# Minibinder mutants against a Methanobacteriaceae protein adenylyltransferase

Target, protein adenylyltransferase (possibly a single domain): MESITSILNQEKIIFAYLHGSFLKENFRDIDLAIYLEKKLDKKEALHLEFEIESELENAIHFPVDVRILNHSPLSFRYNVFKEGTLLFSKDELTRSDFISLTMVMYHDFNFYRKRYMKEALGLEI

Starting minibinder: SARRAISEAIAELARRGHASDPDLERSARQMYDRLVAADPSVLGGMDFDNFLYNATKAVFKYSLRHQ

The two are predicted to dock like this:
Amino acid sequence: MESITSILNQEKIIFAYLHGSFLKENFRDIDLAIYLEKKLDKKEALHLEFEIESELENAIHFPVDVRILNHSPLSFRYNVFKEGTLLFSKDELTRSDFISLTMVMYHDFNFYRKRYMKEALGLEI
Amino acid sequence: SARRAISEAIAELARRGHASDPDLERSARQMYDRLVAADPSVLGGMDFDNFLYNATKAVFKYSLRHQ
Repeated sequence: MESITSILNQEKIIFAYLHGSFLKENFRDIDLAIYLEKKLDKKEALHLEFEIESELENAIHFPVDVRILNHSPLSFRYNVFKEGTLLFSKDELTRSDFISLTMVMYHDFNFYRKRYMKEALGLEI
Repeated sequence: SARRAISEAIAELARRGHASDPDLERSARQMYDRLVAADPSVLGGMDFDNFLYNATKAVFKYSLRHQ
């Protein structure tokens, strides 16, 4: 973890989380979520994720998955903040504001999703 | 399990190759809807936005291996 934190402690990353991926239950990657100082478009974000994954994998010799939080899906962001472990933060106000926004947006989204599931499909989720 | 079905669907989307982002989104929607029809618990496991997000990254990684 310290070598991961050291590598991630670059000027562009404001905070980072370690979390668990729903998809990788049987074989574990190290799953990281990062929040960047500035916005990237979709293609730039995918390339940066791959670049950081490659650097980390070379350093620690273990599979790494990196996801940029700035515009990831609400349910992904929510799970990172609910289940994840903070690795570092350079700006707690930014982190707190982003978490708060995520929680408000997710609870609104989830309320309508649960209502639809119950009323239209008879499912309690 | 819903997790395995979701993972297998994402891997299949990556292998298919897609001409554009809208093509991937349409294929992902069709696949996701089939998963939900077969097992409604998929809705509780992963919503469509997150499914598409994972599929997009899987397609990107697959394309890098086959450039």

All structures and effects on binding were computed, not measured, with each outcome reflecting how a prediction model judged the interface.

## 1. Asp47→Gly

Asp47→Gly, made in the starting binder (the first parent), gave a large predicted loss. From a binder loop, Asp47 had hydrogen-bonded to target Ser75 and rested against Phe109. Glycine can do neither and loosens the backbone, which may explain why the mutant could not be placed reliably on the target.

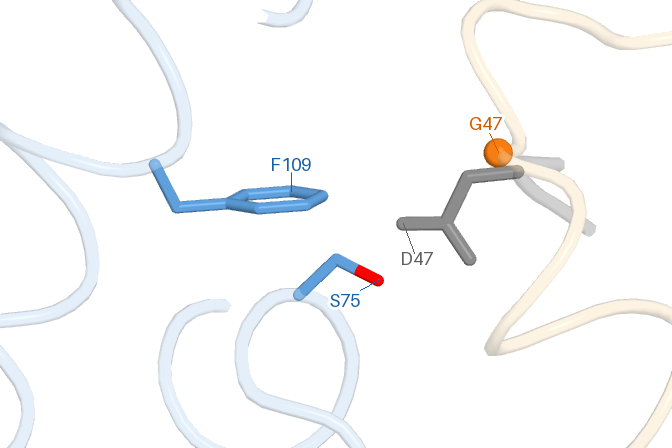
Asp47→Gly near target Ser75 and Phe109, with the old side chain gray, the new one orange and target residues blue. Here and below, any dashes link polar atoms that lie close in one sampled model; the text goes by what most predictions agree on, which may be fewer bonds.

## 2. Leu43→Gln

Leu43→Gln, in the binder's third helix, was predicted to be harmless. Glutamine kept leucine's contact with target Met117 and reached Ile125, but the backbone hydrogen bond to Arg113 disappeared, as did binder Ser7's bond to the target Leu23 backbone. The parent was retained.

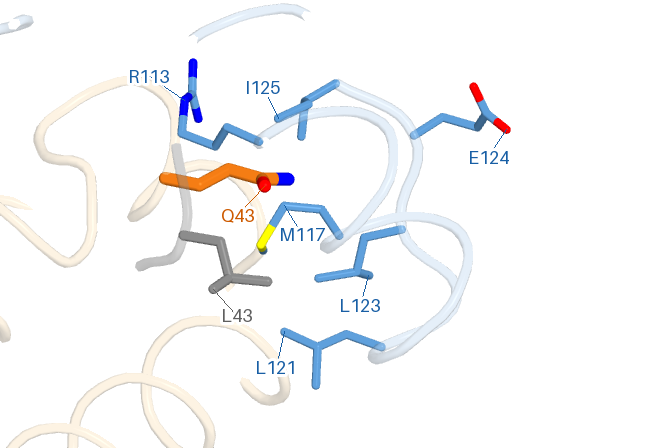
Leu43→Gln with target Arg113, Met117 and Ile125.

## 3. Arg3→Lys

Arg3→Lys left predicted binding about the same. In the first helix, arginine had lain against target Phe22 and formed a salt bridge with Glu25. Lysine only touched Glu25, and binder Ser7 again lost its hydrogen bond, so neither polar contact appeared essential.

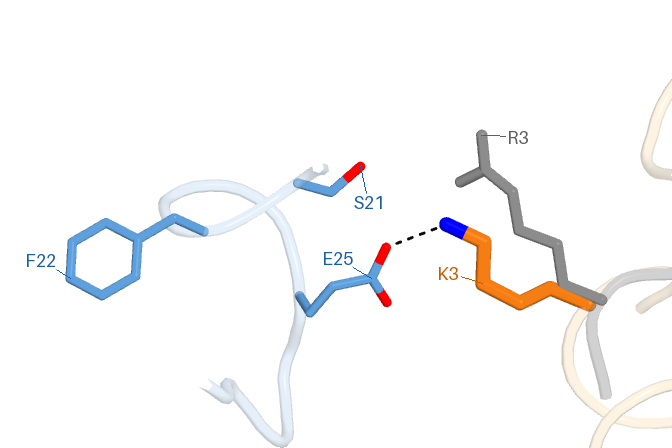
Arg3→Lys beside target Phe22 and Glu25.

## 4. Leu43→Met

The predicted effect of Leu43→Met was neutral. The backbone bond to target Arg113 survived, and the long, flexible methionine spread beyond Met117 to Tyr116 and Leu121. This extra hydrophobic contact brought no evident benefit.

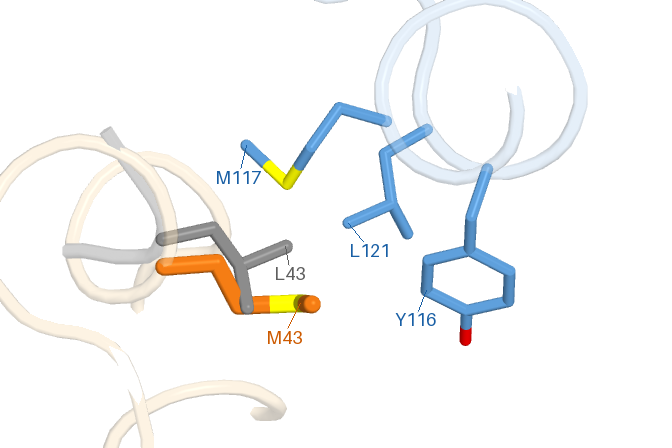
Leu43→Met with target Tyr116, Met117 and Leu121.

## 5. Leu43→Ala

With Leu43→Ala, the binder was predicted to bind more tightly. Alanine kept both the backbone bond to target Arg113 and the contact with Met117, so the contacts alone did not explain the gain. Since neither glutamine nor methionine had helped, a small, helix-favoring residue may simply have fitted more easily. This mutant became the parent.

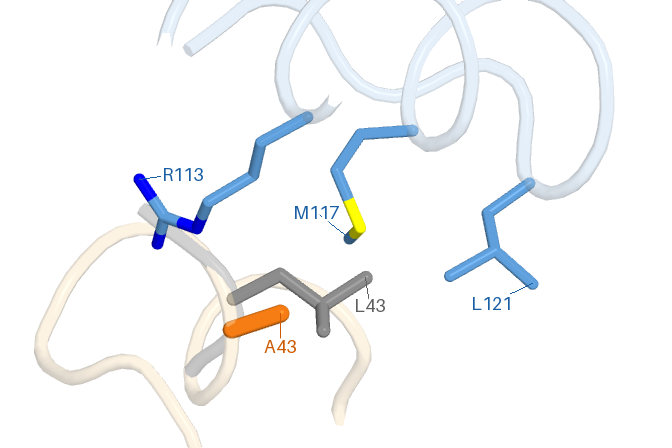
Leu43→Ala near target Arg113, Met117 and Leu121.

## 6. Ile6→Val

Ile6→Val was predicted to be harmful and was dropped. Like isoleucine, valine sat against target Phe22 and Leu23, but being a carbon shorter, it may have covered them less well. Contacts also shifted elsewhere: binder Met46 gained Phe22 and Tyr53 bonded to Glu49, while Arg3, Asp47 and Tyr53 lost touch with target Leu23, Phe109 and Ser72, respectively.

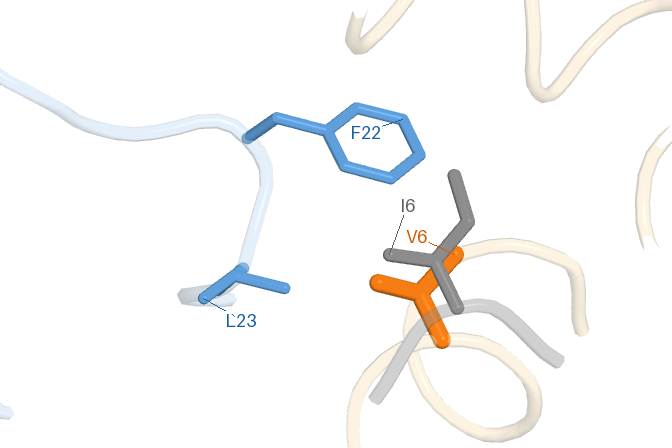
Ile6→Val against target Phe22 and Leu23.

## 7. Gly44→Leu

Gly44→Leu made no appreciable difference to predicted binding. Glycine, in the third helix, had only grazed the target, whereas leucine settled against Met117, Leu123 and Ile125, and binder Val36 reached target Leu121. As with Met43, more hydrophobic contact here was not enough to displace the parent.

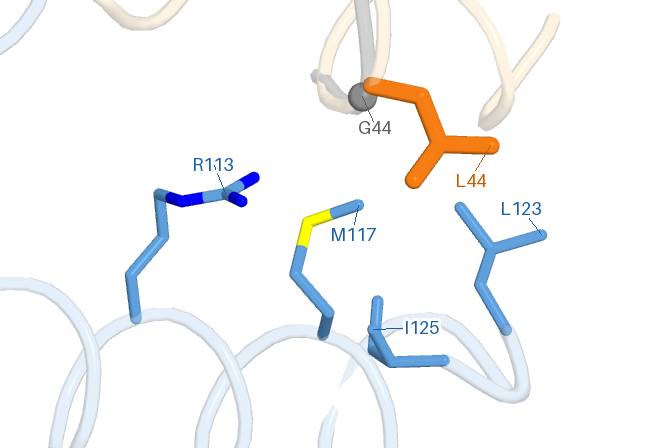
Gly44→Leu with target Met117, Leu123 and Ile125.

## 8. Pro40→Arg

Pro40→Arg was also neutral in the prediction. Proline had scarcely reached target Met117 and Leu123 from the third helix. Arginine lay along Leu121 and hydrogen-bonded to its backbone, but a bond near the target's chain end, probably exposed to water, may have been worth little.

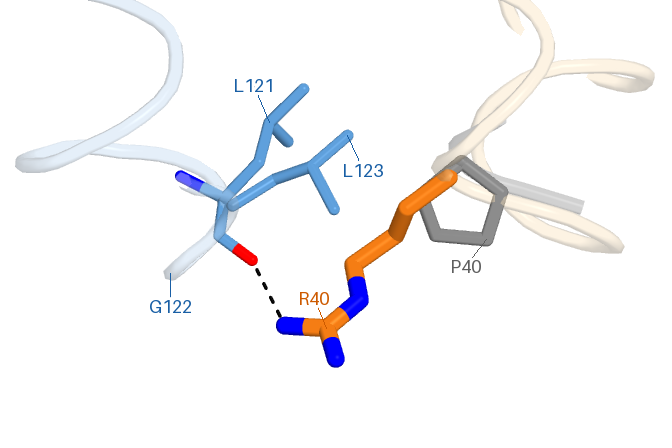
Pro40→Arg beside target Leu121, Gly122 and Leu123.

## 9. Phe60→His

Phe60→His was predicted to bind far more weakly. From the fourth helix, phenylalanine had covered Leu46, His47 and Phe50 on a target helix, and the mutant had no dependable binding pose. Histidine's smaller, polar ring was probably a poor match for this largely hydrophobic patch.

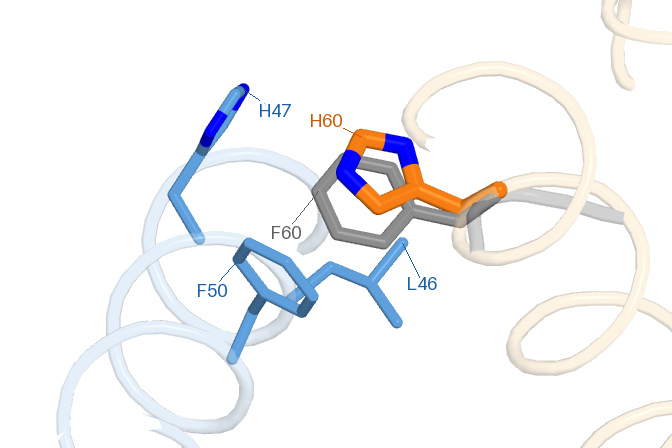
Phe60→His, overlaid on the parent's pose, with target Leu46, His47 and Phe50.

## 10. Asp47→Val

For Asp47→Val, the predicted effect was negative. Valine preserved the parent's contacts with target Phe109 and Arg113, and binder Met46 picked up Phe22, but the hydrogen bond to Ser75 was gone. Glycine had also removed this bonding group, suggesting that aspartate's carboxylate mattered and nonpolar contact only partly replaced it.

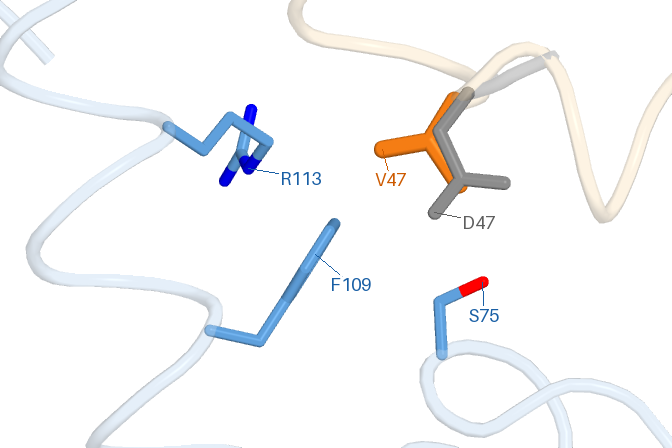
Asp47→Val with target Ser75, Phe109 and Arg113.

## 11. Phe60→Leu

Phe60→Leu produced a predicted loss, though a milder one than histidine. Leucine still touched target Leu46, His47 and Phe50, while binder Met46 gained Phe22 and Tyr53 bonded to Glu49. Hydrophobicity seemed sufficient to hold the pose, but phenylalanine's broad ring probably covered the patch better.

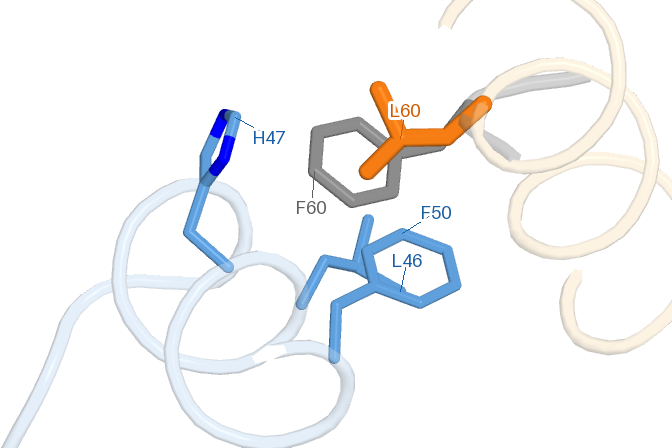
Phe60→Leu against target Leu46, His47 and Phe50.

## 12. Arg3→Tyr

Arg3→Tyr was predicted to weaken binding. In this parent, arginine hydrogen-bonded to the target Phe22 backbone and lay across Phe22, Leu23 and Glu25. Tyrosine touched only Phe22, and binder Ile6 came away from both Phe22 and Leu23, suggesting that the stiff ring disturbed the first helix's fit.

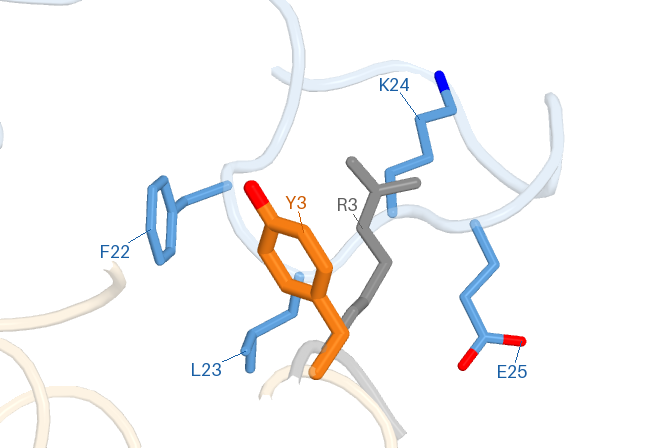
Arg3→Tyr beside target Phe22, Leu23 and Glu25.

## 13. Arg3→Gly

Arg3→Gly was predicted to be harmless, and the parent stayed. Glycine gave up arginine's hydrogen bond and packing, merely brushing target Phe22 and Leu23, but Ile6 kept its contacts. Tyrosine's penalty therefore probably came from disruption rather than from the absence of arginine.

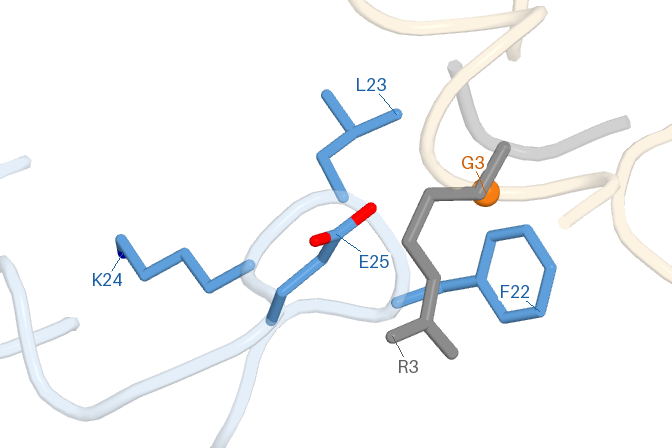
Arg3→Gly near target Phe22, Leu23 and Glu25.

## 14. Ile6→Lys

The Ile6→Lys mutant was predicted to bind more weakly. Lysine made no lasting target contact, and binder Arg3 also let go of target Phe22 and Leu23, whose nonpolar side chains likely disfavored a charged partner. New contacts from binder Asp49, Asn50 and Tyr53 to target Pro73, Ser75 and Glu49, respectively, did not compensate.

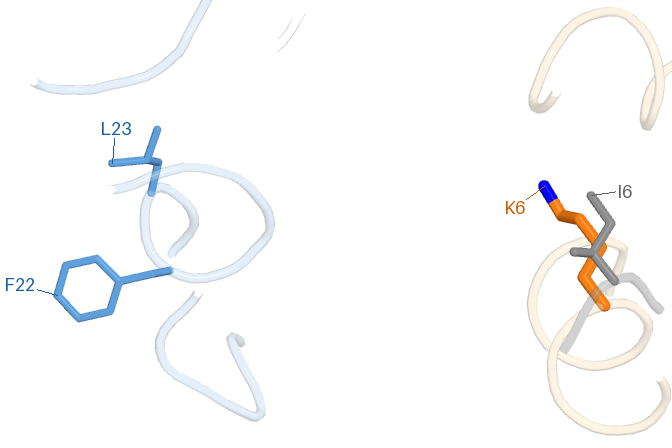
Ile6→Lys with target Phe22 and Leu23.

## 15. Lys57→Arg

Lys57→Arg, in the fourth helix, had essentially no predicted effect and was not adopted. Arginine reproduced lysine's salt bridges to target Glu49, Glu53 and Asp65 and its hydrogen bond to the Val66 backbone, although packing against Glu49 was lost and binder Phe60 slipped off target Phe50. Either positive residue seemed to suit this acidic cluster.

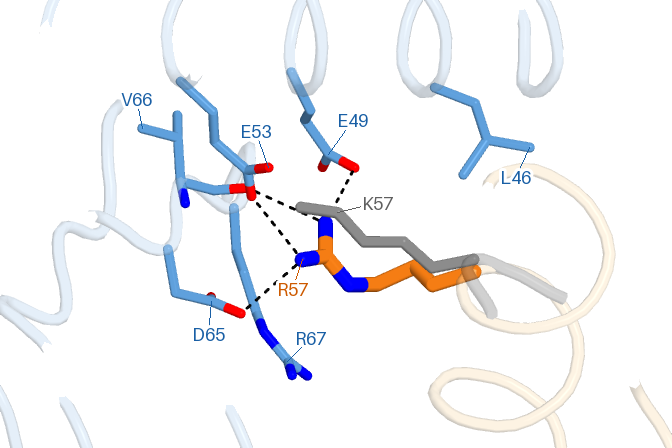
Lys57→Arg among target Glu49, Glu53, Asp65 and Val66.

## 16. Lys61→Arg

Lys61→Arg gave a predicted gain. One helical turn beyond Lys57, the parent's lysine had paired only with target Glu53. Arginine bridged both Glu53 and Asp65, while binder Lys57 gave up its Asp65 salt bridge and its packing on Glu49. The broad guanidinium group probably spanned the acids well enough to outweigh these losses and the like charge of nearby target Arg67. This mutant became the parent.

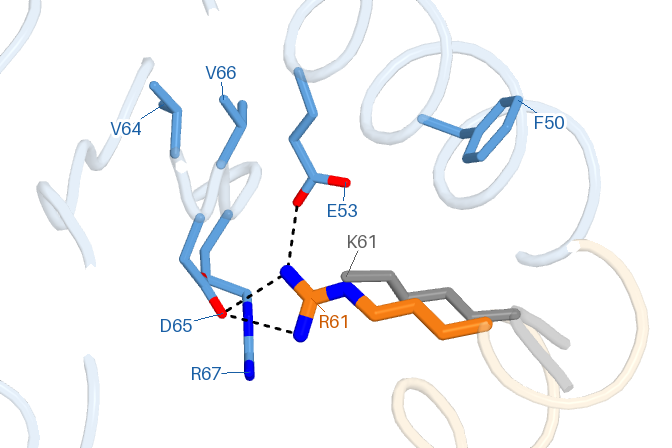
Lys61→Arg with target Glu53, Asp65 and Arg67.

## 17. Ser7→Asp

Ser7→Asp was predicted to be harmful and was discarded. Serine had hydrogen-bonded to the target Leu23 backbone, whereas aspartate found no steady partner. Binder Arg3 and Ile6 also lost packing on target Phe22, and Arg3 on Glu25, though Val36 and Tyr53 gained contacts elsewhere. Earlier mutants had lost the serine bond harmlessly, so the new negative charge may have unsettled the first helix's fit.

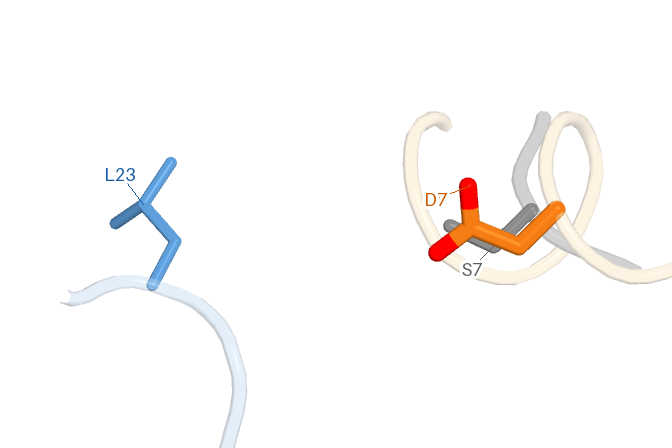
Ser7→Asp beside target Leu23.

## Best design and what the target favors

The best design carried Leu43→Ala and Lys61→Arg and was predicted, with a confidently modelled interface, to bind much more tightly than the starting binder.

Final minibinder: SARRAISEAIAELARRGHASDPDLERSARQMYDRLVAADPSVAGGMDFDNFLYNATKAVFRYSLRHQ

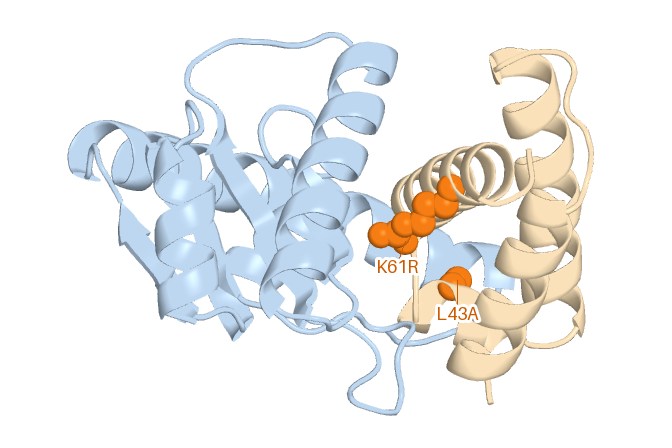
The final complex, with the target pale blue, the binder pale orange and side chains that differ from the start as orange spheres.

The predictions favor a fourth helix that puts a large hydrophobic ring, Phe60, on target Leu46, His47 and Phe50, and positive charge on target Glu49, Glu53 and Asp65: lysine or arginine at binder position 57, and arginine at 61. They also favor Asp47 bonding to target Ser75, Ile6 covering target Phe22 and Leu23, and neutral Ser7 beside that loop. Binder Ile10, Met46, Tyr53, Asn54 and Leu64 contacted the target too, but were not tested.

In the third helix, the predictions prefer a small alanine at 43, with no reward for extra contacts from larger residues at 40, 43 or 44. Position 3 tolerated lysine or glycine. The changes they disfavor are tyrosine at 3, a shorter or charged residue at 6, aspartate at 7, loss of the carboxylate at 47, and a smaller or more polar side chain at 60.